# Editing a nanobody against a DUF6086 family protein

A tryptophan, set among alanines on a helix, is the most distinctive residue of the site examined here. The target is a DUF6086 family protein from Actinomycetes, possibly one domain of it, and the binder is a 116-residue nanobody. All structures and outcomes are computed, and none has experimental confirmation.

Target sequence: MSQYYEMDGETLWNPATGVSRLFLRQVADFEAELGLPSGIGPMTGDESELDAVAFGAFVKALSAWYQGLHHPVLRALSEGFVVAVLALADRAGTAWGEDVSDPQLRERVPELLRSMAR

Starting nanobody: QVQLVESGGGLVQPRGSLRLSCAASGFTFPIVLMSWYRQAPGKEREMVSTIFFKNDLTNYSDSVKGRFTISRDNAKNTVYLHMNSLKPEDTAVYYCNALTEGIDPWGQGTQVTVSS

A model of the two together, with the target as the first chain:
Amino acid sequence: MSQYYEMDGETLWNPATGVSRLFLRQVADFEAELGLPSGIGPMTGDESELDAVAFGAFVKALSAWYQGLHHPVLRALSEGFVVAVLALADRAGTAWGEDVSDPQLRERVPELLRSMAR
Amino acid sequence: QVQLVESGGGLVQPRGSLRLSCAASGFTFPIVLMSWYRQAPGKEREMVSTIFFKNDLTNYSDSVKGRFTISRDNAKNTVYLHMNSLKPEDTAVYYCNALTEGIDPWGQGTQVTVSS
């Protein structure tokens, strides 16, 4: 079983349901941490609609938050989610390059995109 | 009407200092963070520094760490960028950005020129 992440009529990501459920739990955690809605909507008929404006704000806030972290364990616990969000941003055409200077993030985004089904 | 107004730019000698200000007004939702970005001629705009309003977490690009400090004044809804040890490579238009629910406004920018 799989679910769909969509924006403006285009499928961005079609993960297996287990992957999707874990991702959405992390989305909720980071919405709380950042104090912002993510723009990643709830599943309705196995589809999540992304709001371009809210998602863009979330990408910017998450990027700034992650790059301000100094605690190595906290960076390790959050990096995978941050890379996944940036990969979604890349597919959505959401600008993220001016917000991310970290070379490890820039390297990992294209790597993860190769594993993200559409 | 949402407004971000930058001020404090100008011409300065190398190793000099400047303080940029960004005054925010007209916001209906709480500001989550405010940032300074800069764009030098022929280059892409880049983040310089960010401050989160919830916990004052700050973030700096590697190129400005140790030289620039971001701070805010809650009473005036104003964010500052204290720039020290300025270099010619810091020459750019500096933009203020605020992030809040539903909108992502930008200031008009203020020019900083560090003479070579």

Numbering runs sequentially along each chain, without an antibody scheme. The nanobody initially meets the target's helix from A57 to G68 with all three CDR loops, while its framework reaches target E98 and D99. Every edit is to the binder and is made on the best design so far.

## Design 1: L57M and D104Y

L57 in CDR2 rests against target W65, and D104 in CDR3 forms a salt bridge with target K60. The prediction places the edited design above the starting nanobody, and both edits are kept.

M57 adds a contact with target G68, while Y104 lies across target V53, G56, A57 and K60. A broad ring over small side chains may be worth more than an exposed salt bridge, although either edit could supply the gain.

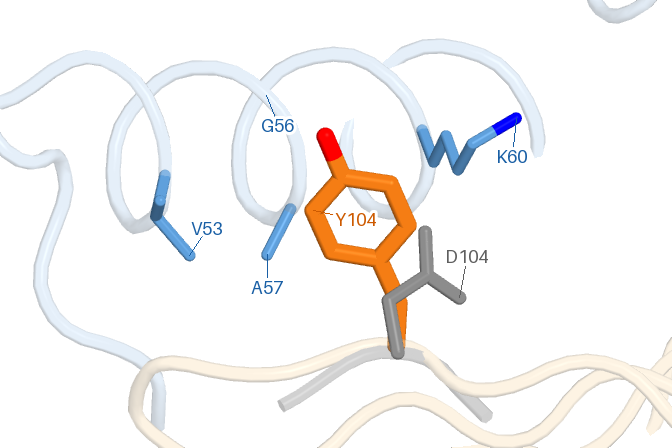
D104Y beside target V53, G56, A57 and K60, with the old side chain gray, the new one orange and target residues blue. Only one of the repeated predictions is pictured each time, with dashes for its possible hydrogen bonds; the text follows the consensus of the predictions, so the two can differ.

## Design 2: L99M

L99 in CDR3 sits against target A57, K60 and A61. The model says that methionine weakens the interface, so leucine stays.

M99 reaches target L36 but leaves A61. In this setting, branched leucine may fit the helix more snugly than a flexible, linear chain.

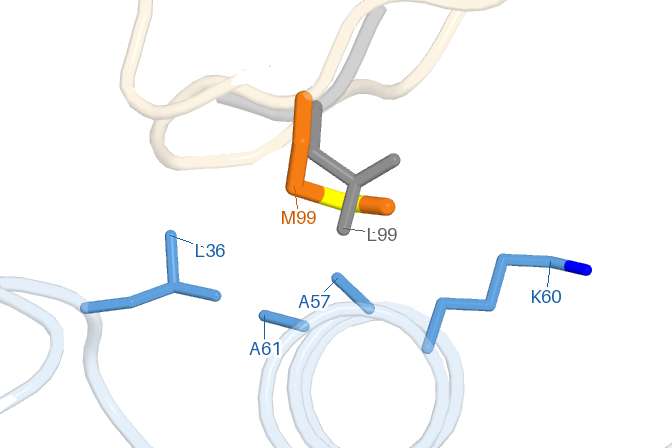
L99M with target L36, A57, K60 and A61.

## Design 3: K54L, G102V and I103M

K54 in CDR2 hydrogen-bonds to the backbone of target E33, while G102 and I103 in CDR3 graze target V53. The edited complex is predicted to be looser, and the edits are dropped.

L54 cannot donate that hydrogen bond, V102 adds no real packing, and M103 has no lasting contact. The backbone bond between binder M47 and target E98 also disappears. These polar losses plausibly explain the decline.

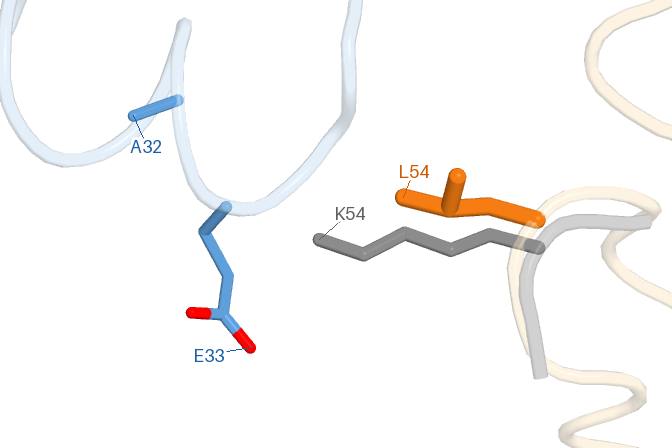
K54L near target A32 and E33.

## Design 4: N59H, L99R and Y104H

N59 in CDR2 hydrogen-bonds to the backbone of target A64 and touches G68. Binder L99 and Y104 cover the target helix around A57 and K60. Together, the edits greatly impair predicted binding and are discarded.

The binder can no longer be placed reliably. Arginine on a largely nonpolar patch beside target K60 is one suspect, but the histidines may also contribute.

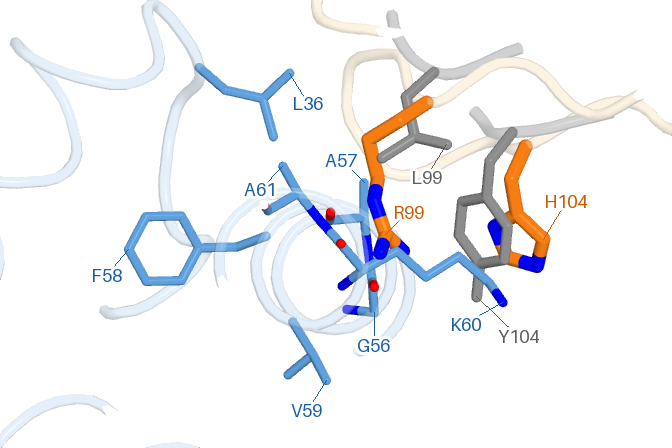
L99R and Y104H laid onto the earlier pose, with target L36, A57, K60 and A61.

## Design 5: L33R, L99I and Y104L

L33 in CDR1 contacts target A61, as does binder L99, and Y104 spans the target from V53 to K60. When these edits are introduced, predicted binding declines steeply, so design 1 stands.

No dependable pose emerges. Burying a charge against alanine could be costly, as could reshaping two CDR3 contacts at once.

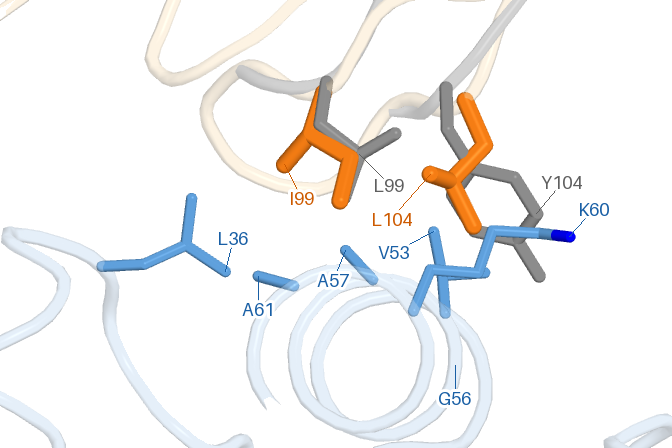
Y104L and L99I laid onto the earlier pose, with target V53, A57, K60 and A61.

## Design 6: L99M, E101R and I103L

In CDR3, L99 contacts target A57, K60 and A61, E101 rests on target P37, and I103 skims target V53. The computed ranking puts this combination above the best design so far, and all three edits are carried forward.

M99 again trades target A61 for L36, R101 only brushes target L36 and P37, and L103 makes no regular contact. Binder Y104 shifts from target G56 to A54, while binder N59 loses its hydrogen bond and R45 approaches the like-charged target K60. These contacts do not explain the gain, but since L99M alone was unfavorable, its companions seem to matter.

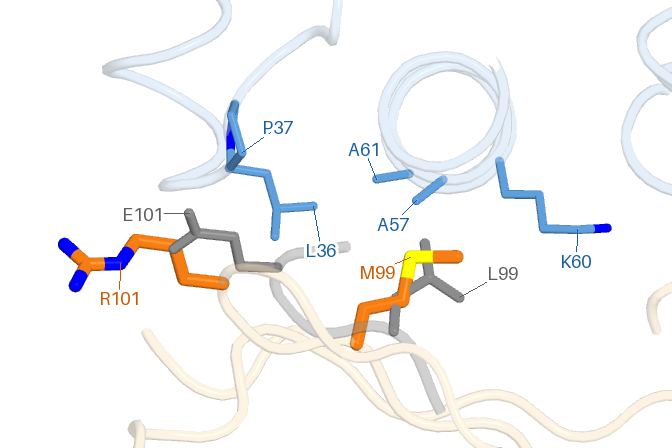
L99M and E101R with target L36, P37, A57, K60 and A61.

## Design 7: T50V, N59D and T100D

In CDR2, T50 touches target A64, and N59 lies against target A64, Q67 and G68. T100 in CDR3 grazes target L36. The model says that the edits severely weaken the interface, and none is retained.

The pose becomes uncertain. Two new carboxylates near uncharged surface may shed water without finding partners, and T50V also removes a hydroxyl.

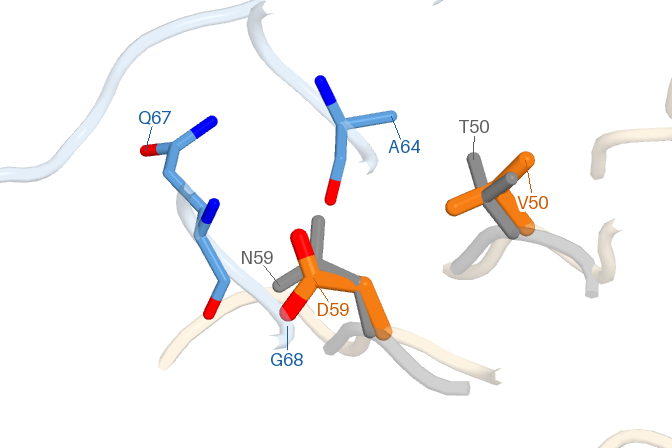
N59D and T50V near target A64, Q67 and G68.

## Design 8: F52N and R101L

F52 in CDR2 presses against target A64 and W65, whereas binder R101 lightly touches target L36 and P37. The edited complex is expected to be far looser, and the pair is rejected.

The model finds no convincing arrangement. Losing the aromatic ring beside the target's tryptophan is the likelier cause, though R101L is not tested separately.

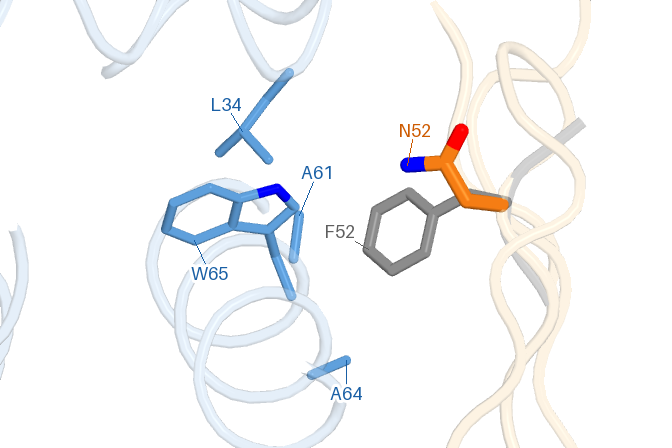
F52N laid onto the earlier pose, with target L34, A61, A64 and W65.

## Design 9: R101E and Y104D

These edits restore two starting residues in CDR3, where R101 brushes target L36 and P37 and Y104 covers target V53, A54 and A57. The reversal sharply impairs predicted binding, so design 6 stands.

E101 settles on target P37, D104 regains its salt bridge with target K60, and binder N59 recovers its hydrogen bond. These apparently cannot make up for losing the tyrosine's packing, the arginine, or both.

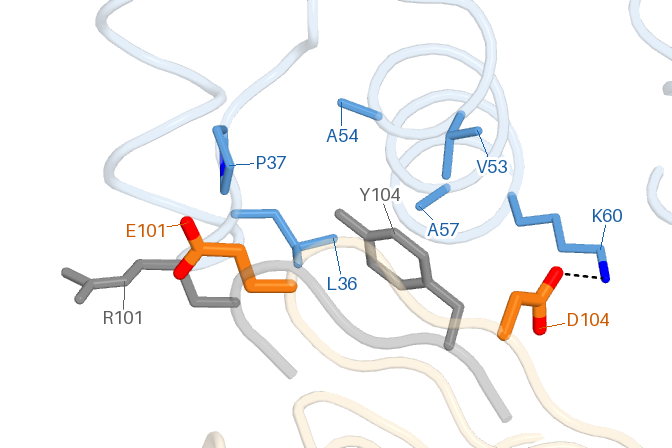
Y104D and R101E with target P37, V53, A54, A57 and K60.

## Design 10: G102K

G102 in CDR3 has no persistent contact with the target. When lysine replaces it, predicted binding improves, and the edit is kept.

K102 makes no persistent contact either, so the contacts offer no explanation. A less flexible loop or a long-range attraction to the acidic target is possible.

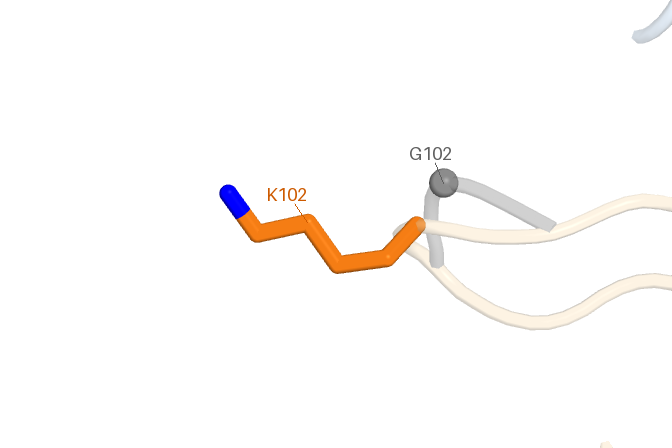
G102K, with no target residue close enough to be drawn.

## Design 11: V32M, M57Q and M99W

V32 in CDR1 touches target L36, M57 lies on target W65, G68 and L69, and M99 contacts target L36, A57 and K60. The prediction places this design far below the best design so far, and it is set aside.

No reliable pose remains. Enlarging two side chains that both meet target L36 may overcrowd that corner, though M57Q could share the cost.

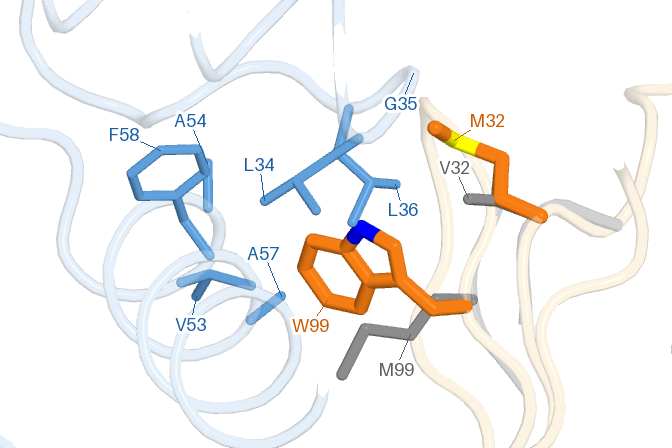
M99W and V32M laid onto the earlier pose, with target L34, G35, L36 and A57.

## Design 12: F29D, M57L and N59S

F29 in CDR1 stays clear of the target. M57 contacts target W65, G68 and L69, while N59 lies against target A64, Q67 and G68, now hydrogen-bonding to the G68 backbone. The model says that these edits strengthen the interface, and all are carried forward.

D29 remains out of contact, and L57 keeps target W65 and G68. S59 hydrogen-bonds to the backbone of target A64, while binder R101 gains a bond to the backbone of target G35 and rests on P37. The short serine may seat the binder better, but no edit can be credited alone.

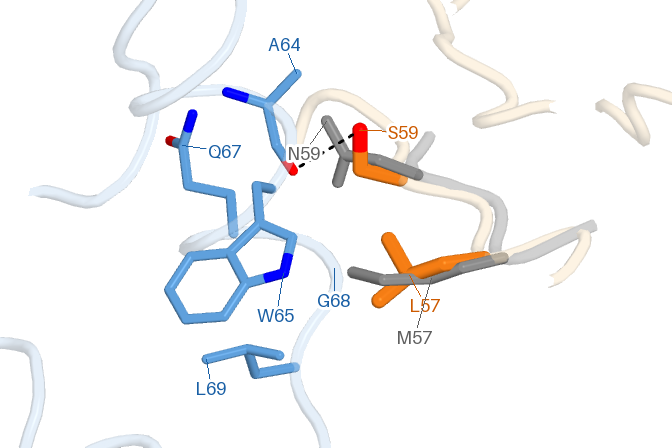
N59S and M57L with target A64, W65, Q67, G68 and L69.

## Design 13: S59N and Y104N

S59 bonds to the backbone of target A64, and Y104 covers target V53, A54 and A57. The edited complex is predicted to be looser, so neither edit is kept.

N59 touches target A64, Q67 and G68 without that bond, and N104 scarcely reaches target K60. Framework D62 also loses a hydrogen bond with target S101. Both the missing bonds and the uncovered nonpolar patch probably count.

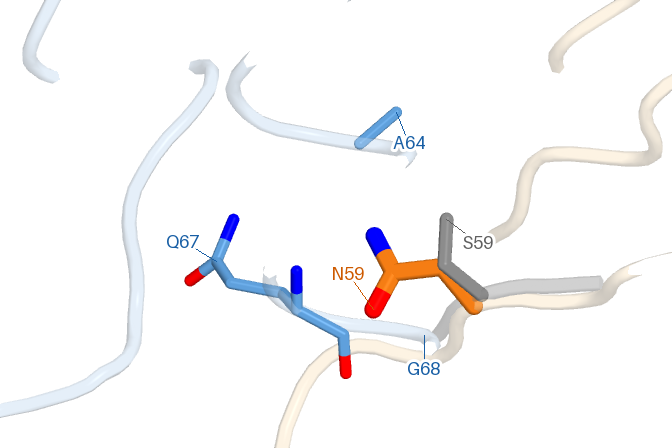
S59N beside target A64, Q67 and G68.

## Design 14: T50I, L57S and M99Y

T50 touches target A64, L57 meets target W65 and G68, and M99 contacts target L36, A57 and K60. This combination greatly impairs predicted binding and is dropped.

The binder has no trustworthy placement. As with arginine and tryptophan, a large residue at 99 accompanies the loss, suggesting limited room, although T50I could also interfere.

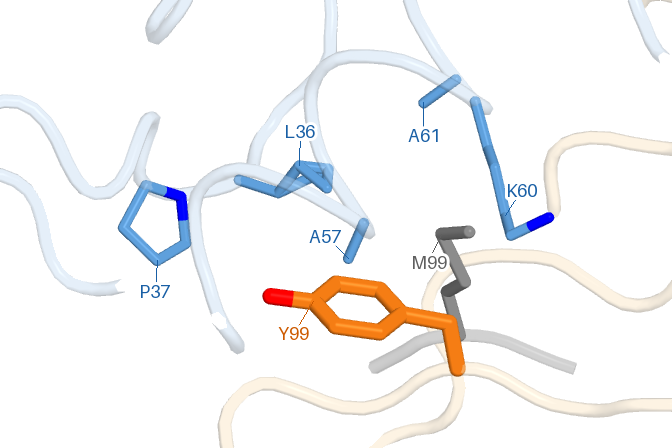
M99Y laid against target L36, P37, A57, K60 and A61.

## Design 15: T50L

T50 sits against target A64. When leucine alone is introduced, predicted binding falls steeply, and threonine stays.

L50 still touches target A64, but binder F52 no longer does. Binder Y37 loses its packing on target E98, and binder M47 its backbone bond to that residue. Leucine may wedge the surfaces apart. Since the similarly sized valine also appears in an unfavorable design, threonine's hydroxyl could matter as well.

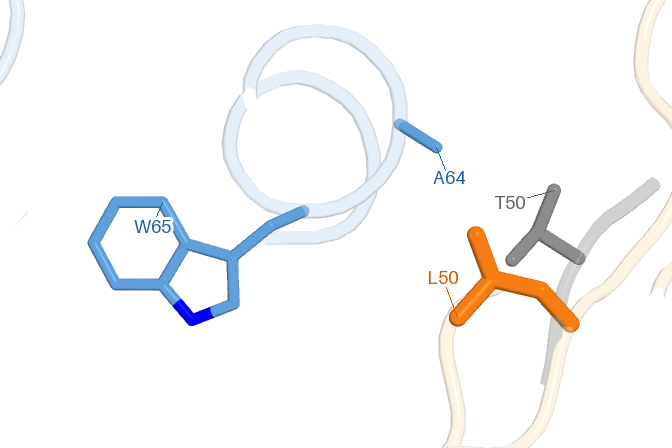
T50L with target A64 and W65.

## Design 16: L57N

L57 rests on target W65 and G68. The prediction places the asparagine variant about level with the best design so far, which is left unchanged.

N57 makes no lasting contact, so this packing appears dispensable here.

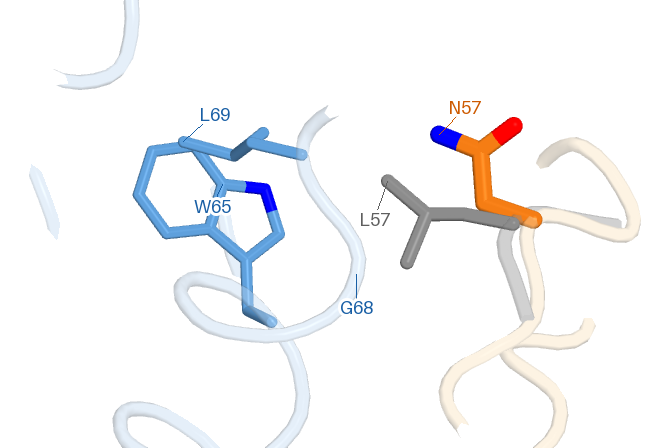
L57N near target W65, G68 and L69.

## Design 17: S59N, M99L and Y104N

S59 bonds to the backbone of target A64, M99 contacts target L36, A57 and K60, and Y104 covers target V53, A54 and A57. The model says that the edits weaken the interface greatly, and they are discarded.

N59 keeps the backbone bond, L99 trades target L36 for A61, and N104 and binder N97 hydrogen-bond to target K60. The tyrosine's packing is gone, however, as are the bonds from binder R101 to target G35 and binder D62 to target S101. Only M99L separates this design from design 13, so methionine seems preferable in this background, in contrast to design 2.

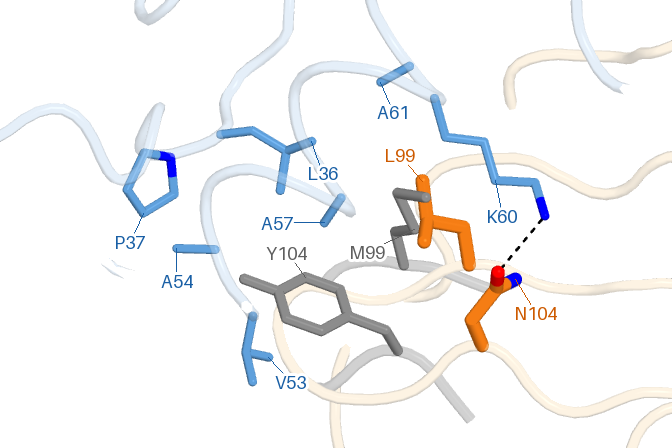
M99L and Y104N with target L36, V53, A57, K60 and A61.

## The resulting nanobody

Design 12 is the best overall, with a confidently modelled interface and predicted binding far better than at the start. It carries F29D, N59S, L99M, E101R, G102K, I103L and D104Y.

Final sequence: QVQLVESGGGLVQPRGSLRLSCAASGFTDPIVLMSWYRQAPGKEREMVSTIFFKNDLTSYSDSVKGRFTISRDNAKNTVYLHMNSLKPEDTAVYYCNAMTRKLYPWGQGTQVTVSS

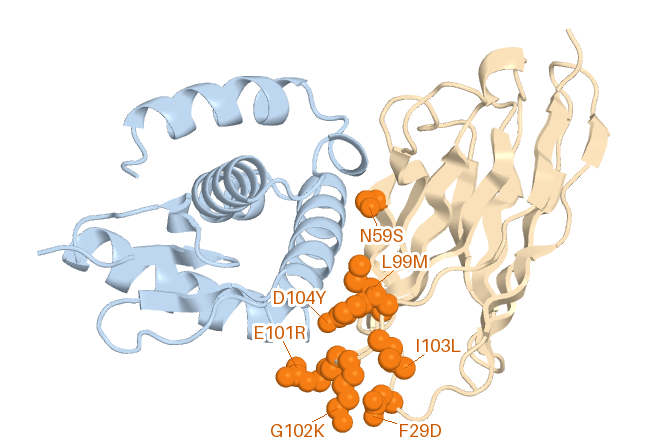
The final complex, with the target pale blue, the binder pale orange and side chains that differ from the start as orange spheres.

## What this target wants from a binder

The predictions favor close nonpolar packing along the target's alanine-rich helix. Binder Y104 covers V53, A54 and A57, binder F52 meets A64 and W65, and binder V32 and L33 rest on L36 and A61. Position 50 suits threonine, and position 99 a medium-sized hydrophobic chain, with methionine or leucine preferred according to its neighbors.

Around this core, the favored design uses polar side chains to reach the target's backbone: binder K54 to E33, S59 to A64 and R101 to G35. Framework Y37, R45 and M47 hold target E98 and D99, and framework D62 meets target S101. Lysine at binder position 102 helps without direct contact, while position 57 tolerates asparagine.

The predictions disfavor leucine at binder position 50. With less certainty, because the edits come in groups, they also disfavor bulk at 99, new charges against nonpolar surface, and giving up either aromatic ring, even for a polar bond to target K60.